# A minibinder against MepB

The binder covers a stretch of β-strand on the MepB protein and the loops around it. This surface mixes aromatic side chains and threonines with several lysines and arginines. The 76-residue minibinder meets it mainly through helices 1 and 3 and the start of helix 4.

Target sequence: MRVNNPLNSELLNVYNKCNFEFSNLVIDSESEEYQACAFKLNSFQIIHRLSKITPTKIGQFVTIWKRNDKGITTPFDVSDNFDMIVITSKSGEDLGQFVFPKSILLEKGIITNNKSSGKRGIRVYPPWDVPTSKQAQKTQNWQIKYFYSIKNDSFDIELVKKLFR

Starting binder: SGYINMSPDAILDAAPLIFEFFTEIEEIISAFVSIYKGINPGQREEALLAMLNAIEVEAEEEQKPELRKMAREATQ

A model of the two together, with the target as the first chain:
Amino acid sequence: MRVNNPLNSELLNVYNKCNFEFSNLVIDSESEEYQACAFKLNSFQIIHRLSKITPTKIGQFVTIWKRNDKGITTPFDVSDNFDMIVITSKSGEDLGQFVFPKSILLEKGIITNNKSSGKRGIRVYPPWDVPTSKQAQKTQNWQIKYFYSIKNDSFDIELVKKLFR
Amino acid sequence: SGYINMSPDAILDAAPLIFEFFTEIEEIISAFVSIYKGINPGQREEALLAMLNAIEVEAEEEQKPELRKMAREATQ
């Protein structure tokens, strides 16, 4: 029997141990390679993706687009009904999630507002990546403030609860 | 006669893929133009916007400001 849940058991265990109510899972079959889905954690509306390793360039790439009412692909918009974009990253035994609230996505120009268009994909830098360019280091420095790790089934439960507020 | 239809992720994936293989701006541009010309004409305008959007992101992270500016201005 195939399991059609893009979230792995380690991630669901994190949410369970934090006593989060997980509900309303909707899978986006157009972006299976990025494990695209949406769900609720308690009252928060979550957009989820899994980032991909690029073999020689440091960091990971992830697409974060939607289709508008005319069926055209666009970045997400500040007015869209979501609270956070959550990006799972893994590399070998390293695993974790970026929990980006709408506010930081707006500040960094990742989602569309009335002044500028957002982005349909971004590069993320988990703490185990060591970028060498100044721009990539700047990007990593703000991103890791929103990141939590899972190591050997262990994670910082208070940090996770803080990120999902 | 030999056009291809590309999914949104396939179009966006072209940027990190090309930046994996090429470092010179001229090579990067040439690779994107080659992909663009192979895309179904009915898909091309939407694909171009997505490609330029992804090029801007990768060029910024690779500190290629001339390419980043070209891509950003081309989408406006």

Every structure and binding effect described here is predicted by computation, not measured. Each design is compared with its parent, the best design up to that point.

## The basic loops and their neighbors

The first design carries E61T in helix 4. Binder E61 lies against target R123 and hydrogen-bonds to target Y125, T139 and, through its backbone, S133. The design underperforms in silico. Threonine still touches target Y125 and finds a hydrogen bond to target K57, but it is probably too short to maintain the glutamate's network.

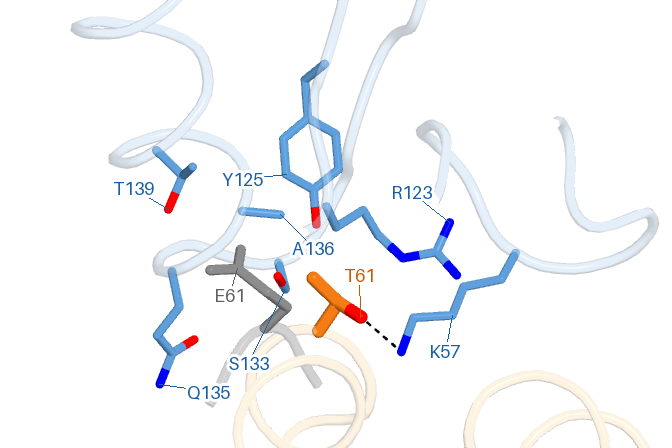
E61T is shown near target K57, R123, Y125 and T139, with the old side chain gray, the new one orange and target residues blue. Dashes in these pictures mark polar contacts in a single prediction; the text counts only contacts that most of the models share.

E20L changes a helix 1 glutamate that sits along the target's T54–K57 loop, hydrogen-bonding to T56 and to the backbone of T56 and K57. Predicted affinity is lower. Leucine rests against the same two residues without the hydrogen bonds, which suggests that this loop needs a polar partner.

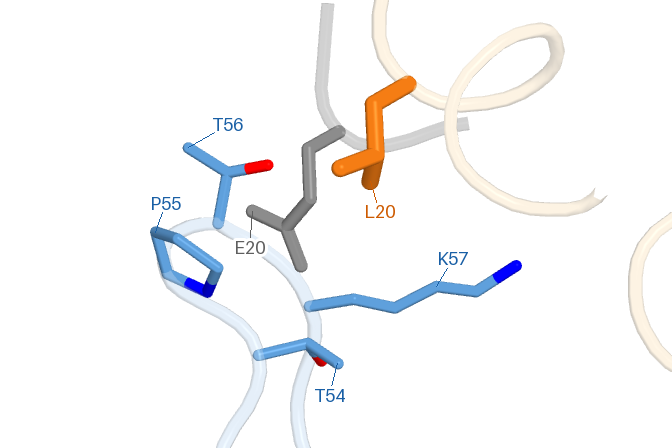
E20L is shown beside target T54, P55, T56 and K57.

In helix 3, L49E replaces a leucine that only grazes target R120. The change is predicted to be strongly deleterious. Glutamate forms a salt bridge with that arginine, but the binder shifts: its P8 leaves target W65 and T73, and its D9 loses a hydrogen bond to target S31. The new charge pair seems to come at the expense of helix 1's fit.

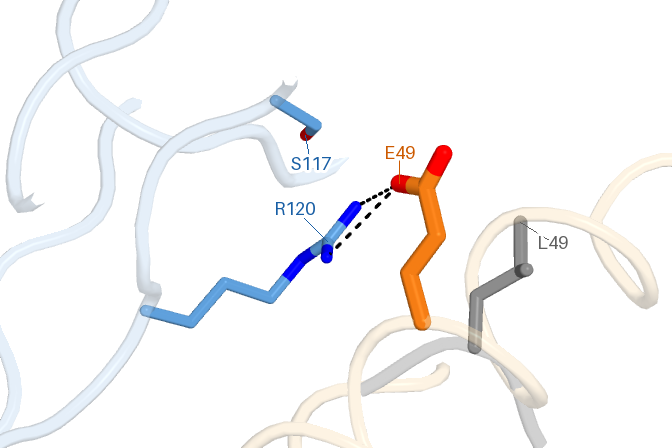
L49E is shown with target S117 and R120.

E62S alters a helix 4 glutamate that lies against target K57 and forms a salt bridge with it. The calculation disfavors this design. Serine makes no lasting target contact, and although binder E58 picks up the lysine, binder V57, E60 and E61 each lose some packing. The original pair may help hold this end of the interface in place.

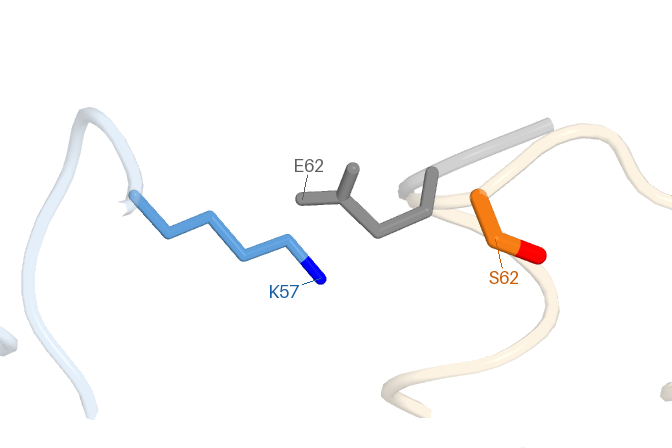
E62S is shown next to target K57.

E58Q removes the charge from a helix 3 residue that forms a salt bridge with target R123. This design outperforms the starting binder in silico and becomes the parent. Glutamine only brushes target F61, but binder E20 now pairs with target R123, binder E60 pairs with target K119, and binder L17 reaches target P55. The gain may come from this rearrangement more than from the glutamine itself.

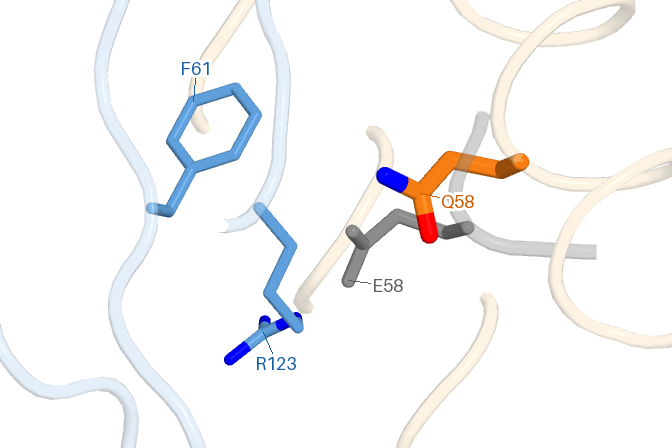
E58Q is shown with target F61 and R123.

## Around target P55 and F61

F21Y adds a hydroxyl to a helix 1 phenylalanine that has no consistent contact with the target. Predicted affinity is much lower. Tyrosine makes no consistent contact either, while binder E20 loses its salt bridge to target R123 and binder N53 loses a hydrogen bond to target R120. These indirect losses may contribute, but they do not clearly explain so large a drop.

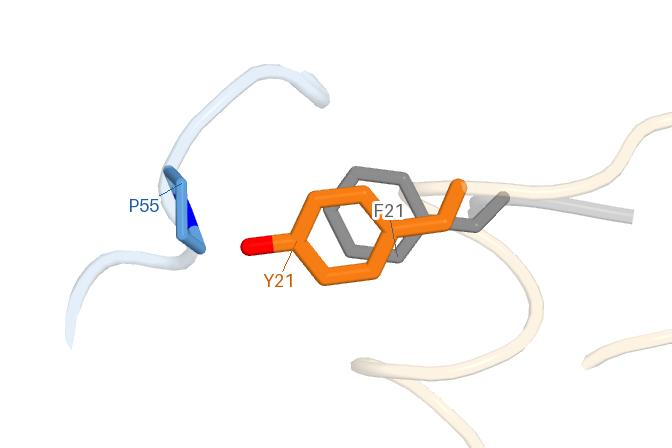
F21Y is shown near target P55.

P16A replaces the helix 1 proline that rests on target F61. The change is predicted to be neutral and is not kept. Alanine touches the same ring, and binder E20 gains contacts with the target's P55–K57 stretch while binder L12 loses target W65. The gains and the loss may cancel.

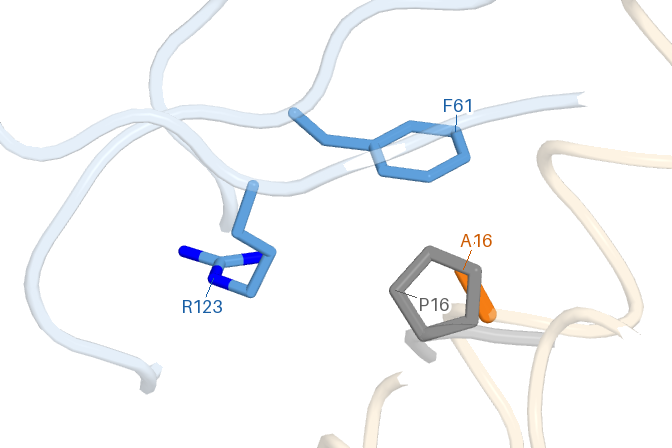
P16A is shown with target F61 and R123.

The next design combines F21Y, G38K and Q58E. In the parent, neither F21 nor G38, in helix 2, holds a target contact, and Q58 only skims target F61. The combination is computed to be favorable, and all three changes carry forward. Binder Y21 now lies against target P55 and T56, the restored E58 forms salt bridges with target K57 and R123, and binder K38 has no stable partner on the target.

No single change can take the credit. F21Y alone is strongly disfavored, and glutamine is preferred at position 58 in the starting binder, so these effects may depend on the surrounding sequence.

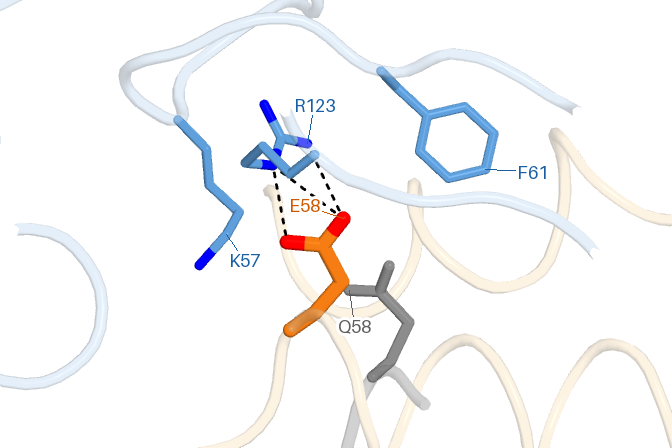
Q58E is shown with target K57, F61 and R123.

## The edges near target Q135 and T73

K64Q changes a helix 4 lysine that has only a glancing contact with target Q135. The design underperforms its parent by a wide margin in silico. Glutamine holds no target contact. Binder E46 gains interactions, including a salt bridge to target R67, but binder L17 leaves target P55 and binder E20 loses its pairing with target R123. The cost may lie in this loosening of helix 1, though the contacts do not show how position 64 causes it.

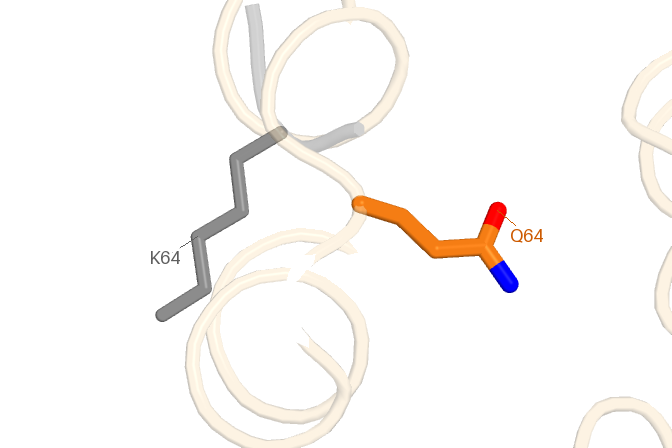
K64Q is shown with the old binder laid onto the new pose and no target residue close enough to draw.

E46D shortens a helix 3 glutamate that hydrogen-bonds to target T73. Predicted affinity is about the same, and the parent stays. Aspartate scarcely reaches the threonine and no other contacts change, so this hydrogen bond probably contributes little.

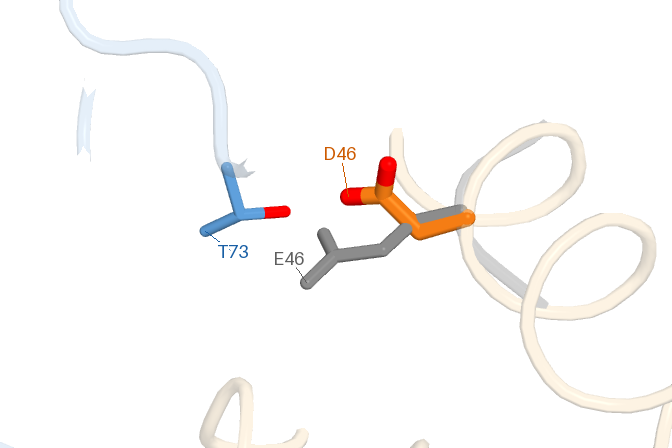
E46D is shown beside target T73.

## The target's T54–K57 loop and R120

E20K, N53R and K64S come together in one design. In the parent, E20 hydrogen-bonds along the target's T54–K57 loop and pairs with target R123. Binder N53 hydrogen-bonds to the backbone of target R120 and G121, and binder K64 grazes target Q135. The calculation strongly disfavors the set. It yields no reliable placement of the binder, so new contacts cannot be read. A lysine near target K57 and R123 could be repelled, but any of the three changes may be responsible.

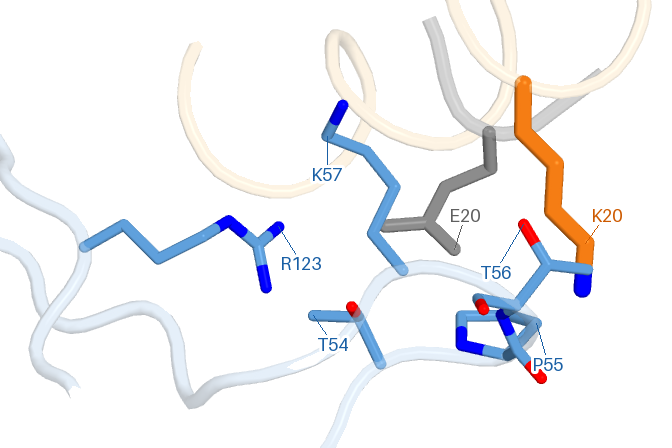
E20K is shown near target T54–K57 and R123, with the variant laid onto the parent's pose.

E20V changes only that glutamate, with its loop hydrogen bonds and its salt bridge to target R123. The result is computed to be unfavorable. Valine touches just target K57, and binder L17 and Y21 both lose target P55. As with leucine, a nonpolar side chain cannot replace the hydrogen bonds, which here may also keep the loop close to helix 1.

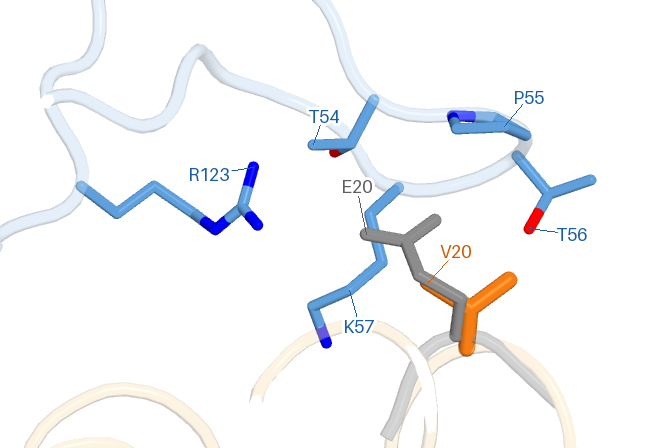
E20V is shown with target T54, P55, T56, K57 and R123.

L49M replaces a leucine that, in this parent, lies against target R120. The change is predicted to be neutral, and leucine stays. Methionine makes the same contact, suggesting that either nonpolar side chain can sit along the arginine without the shift seen with glutamate.

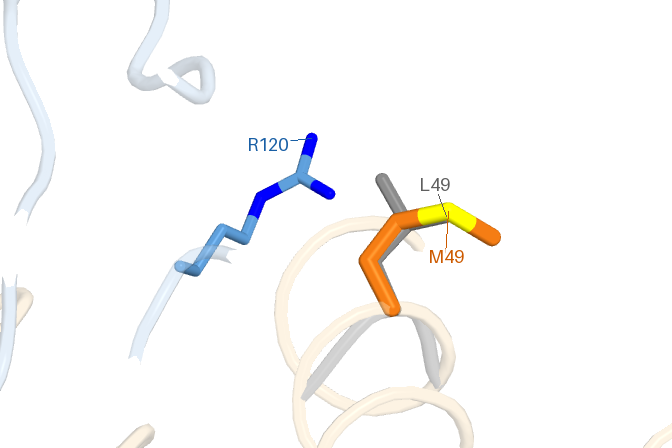
L49M is shown against target R120.

## Contacts with target Q135 and F61

E61D shortens binder E61, whose only contact is now target Q135. The design performs on a par with its parent in silico and is not kept. Aspartate hydrogen-bonds to the same glutamine through its own backbone. It may be tolerated where threonine is not because it keeps the charge, or because the starting network at this position is already gone.

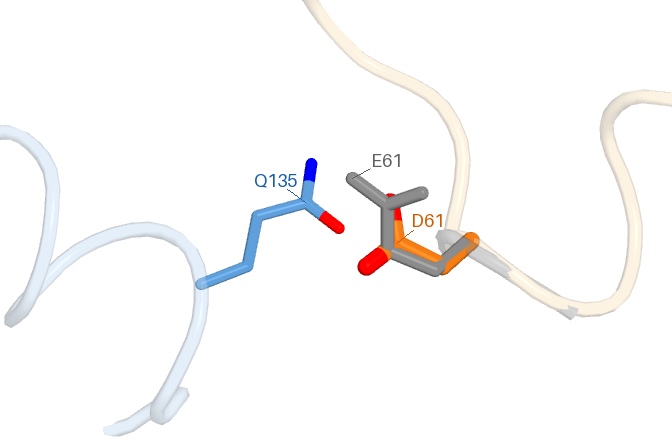
E61D is shown beside target Q135.

P16A is tried again, now alongside binder Y21, K38 and E58, with the proline still resting on target F61. Predicted affinity is higher, and the change is kept. Alanine touches the same ring and no other contacts change, so the contacts do not explain the gain. Alanine generally suits a helix better than proline, but the earlier neutral result implies that any such benefit depends on the background.

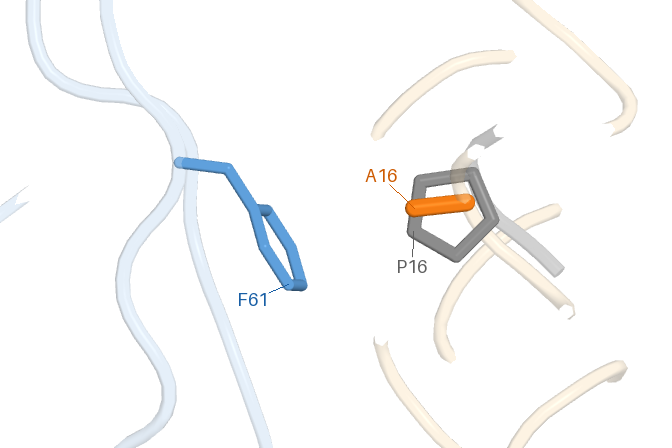
P16A is shown against target F61.

## The whole interface

The best design carries P16A, F21Y and G38K relative to the start, with position 58 back at glutamate. It far outperforms the starting binder in silico, and its interface is predicted with confidence.

Final binder: SGYINMSPDAILDAAALIFEYFTEIEEIISAFVSIYKKINPGQREEALLAMLNAIEVEAEEEQKPELRKMAREATQ

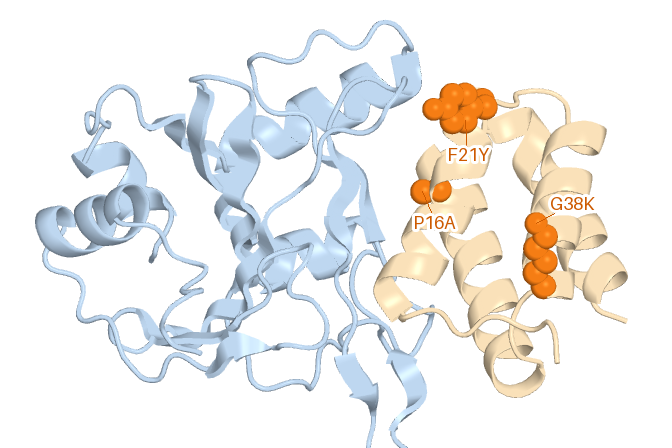
The final complex is shown with the target pale blue, the binder pale orange and the side chains that differ from the start as orange spheres.

The predictions favor a binder that lays helix 1 across the target's strands and holds the neighboring loop with a glutamate. At binder position 20, that side chain hydrogen-bonds to the target's T54–K57 loop and pairs with target R123. Around it, the best design places a small alanine on target F61, with binder L17 and Y21 against target P55. The alanine helps in only one of the two backgrounds tried, and the tyrosine is favored only together with G38K and Q58E.

At the other end of helix 1, nonpolar P8 and L12 cover target W65. Binder D9 hydrogen-bonds to target S31, T63 and W65, and binder D13 engages target Y34 and K52. In helix 3, N53 hydrogen-bonds to the target backbone at R120 and G121, and V57 lies against target K119, I122 and R123. None of these positions is changed on its own, so their roles rest on the modelled structure.

Beside target R120, the predictions favor a nonpolar leucine or methionine at binder position 49. Binder positions 46 and 61 tolerate aspartate, and position 58 can take glutamate or glutamine depending on context. The calculation argues against leucine or valine at 20, threonine at 61 and serine at 62. It argues strongly against glutamine in place of binder K64, despite that lysine's slight contact, and against glutamate at 49, where a new salt bridge comes with a displaced binder.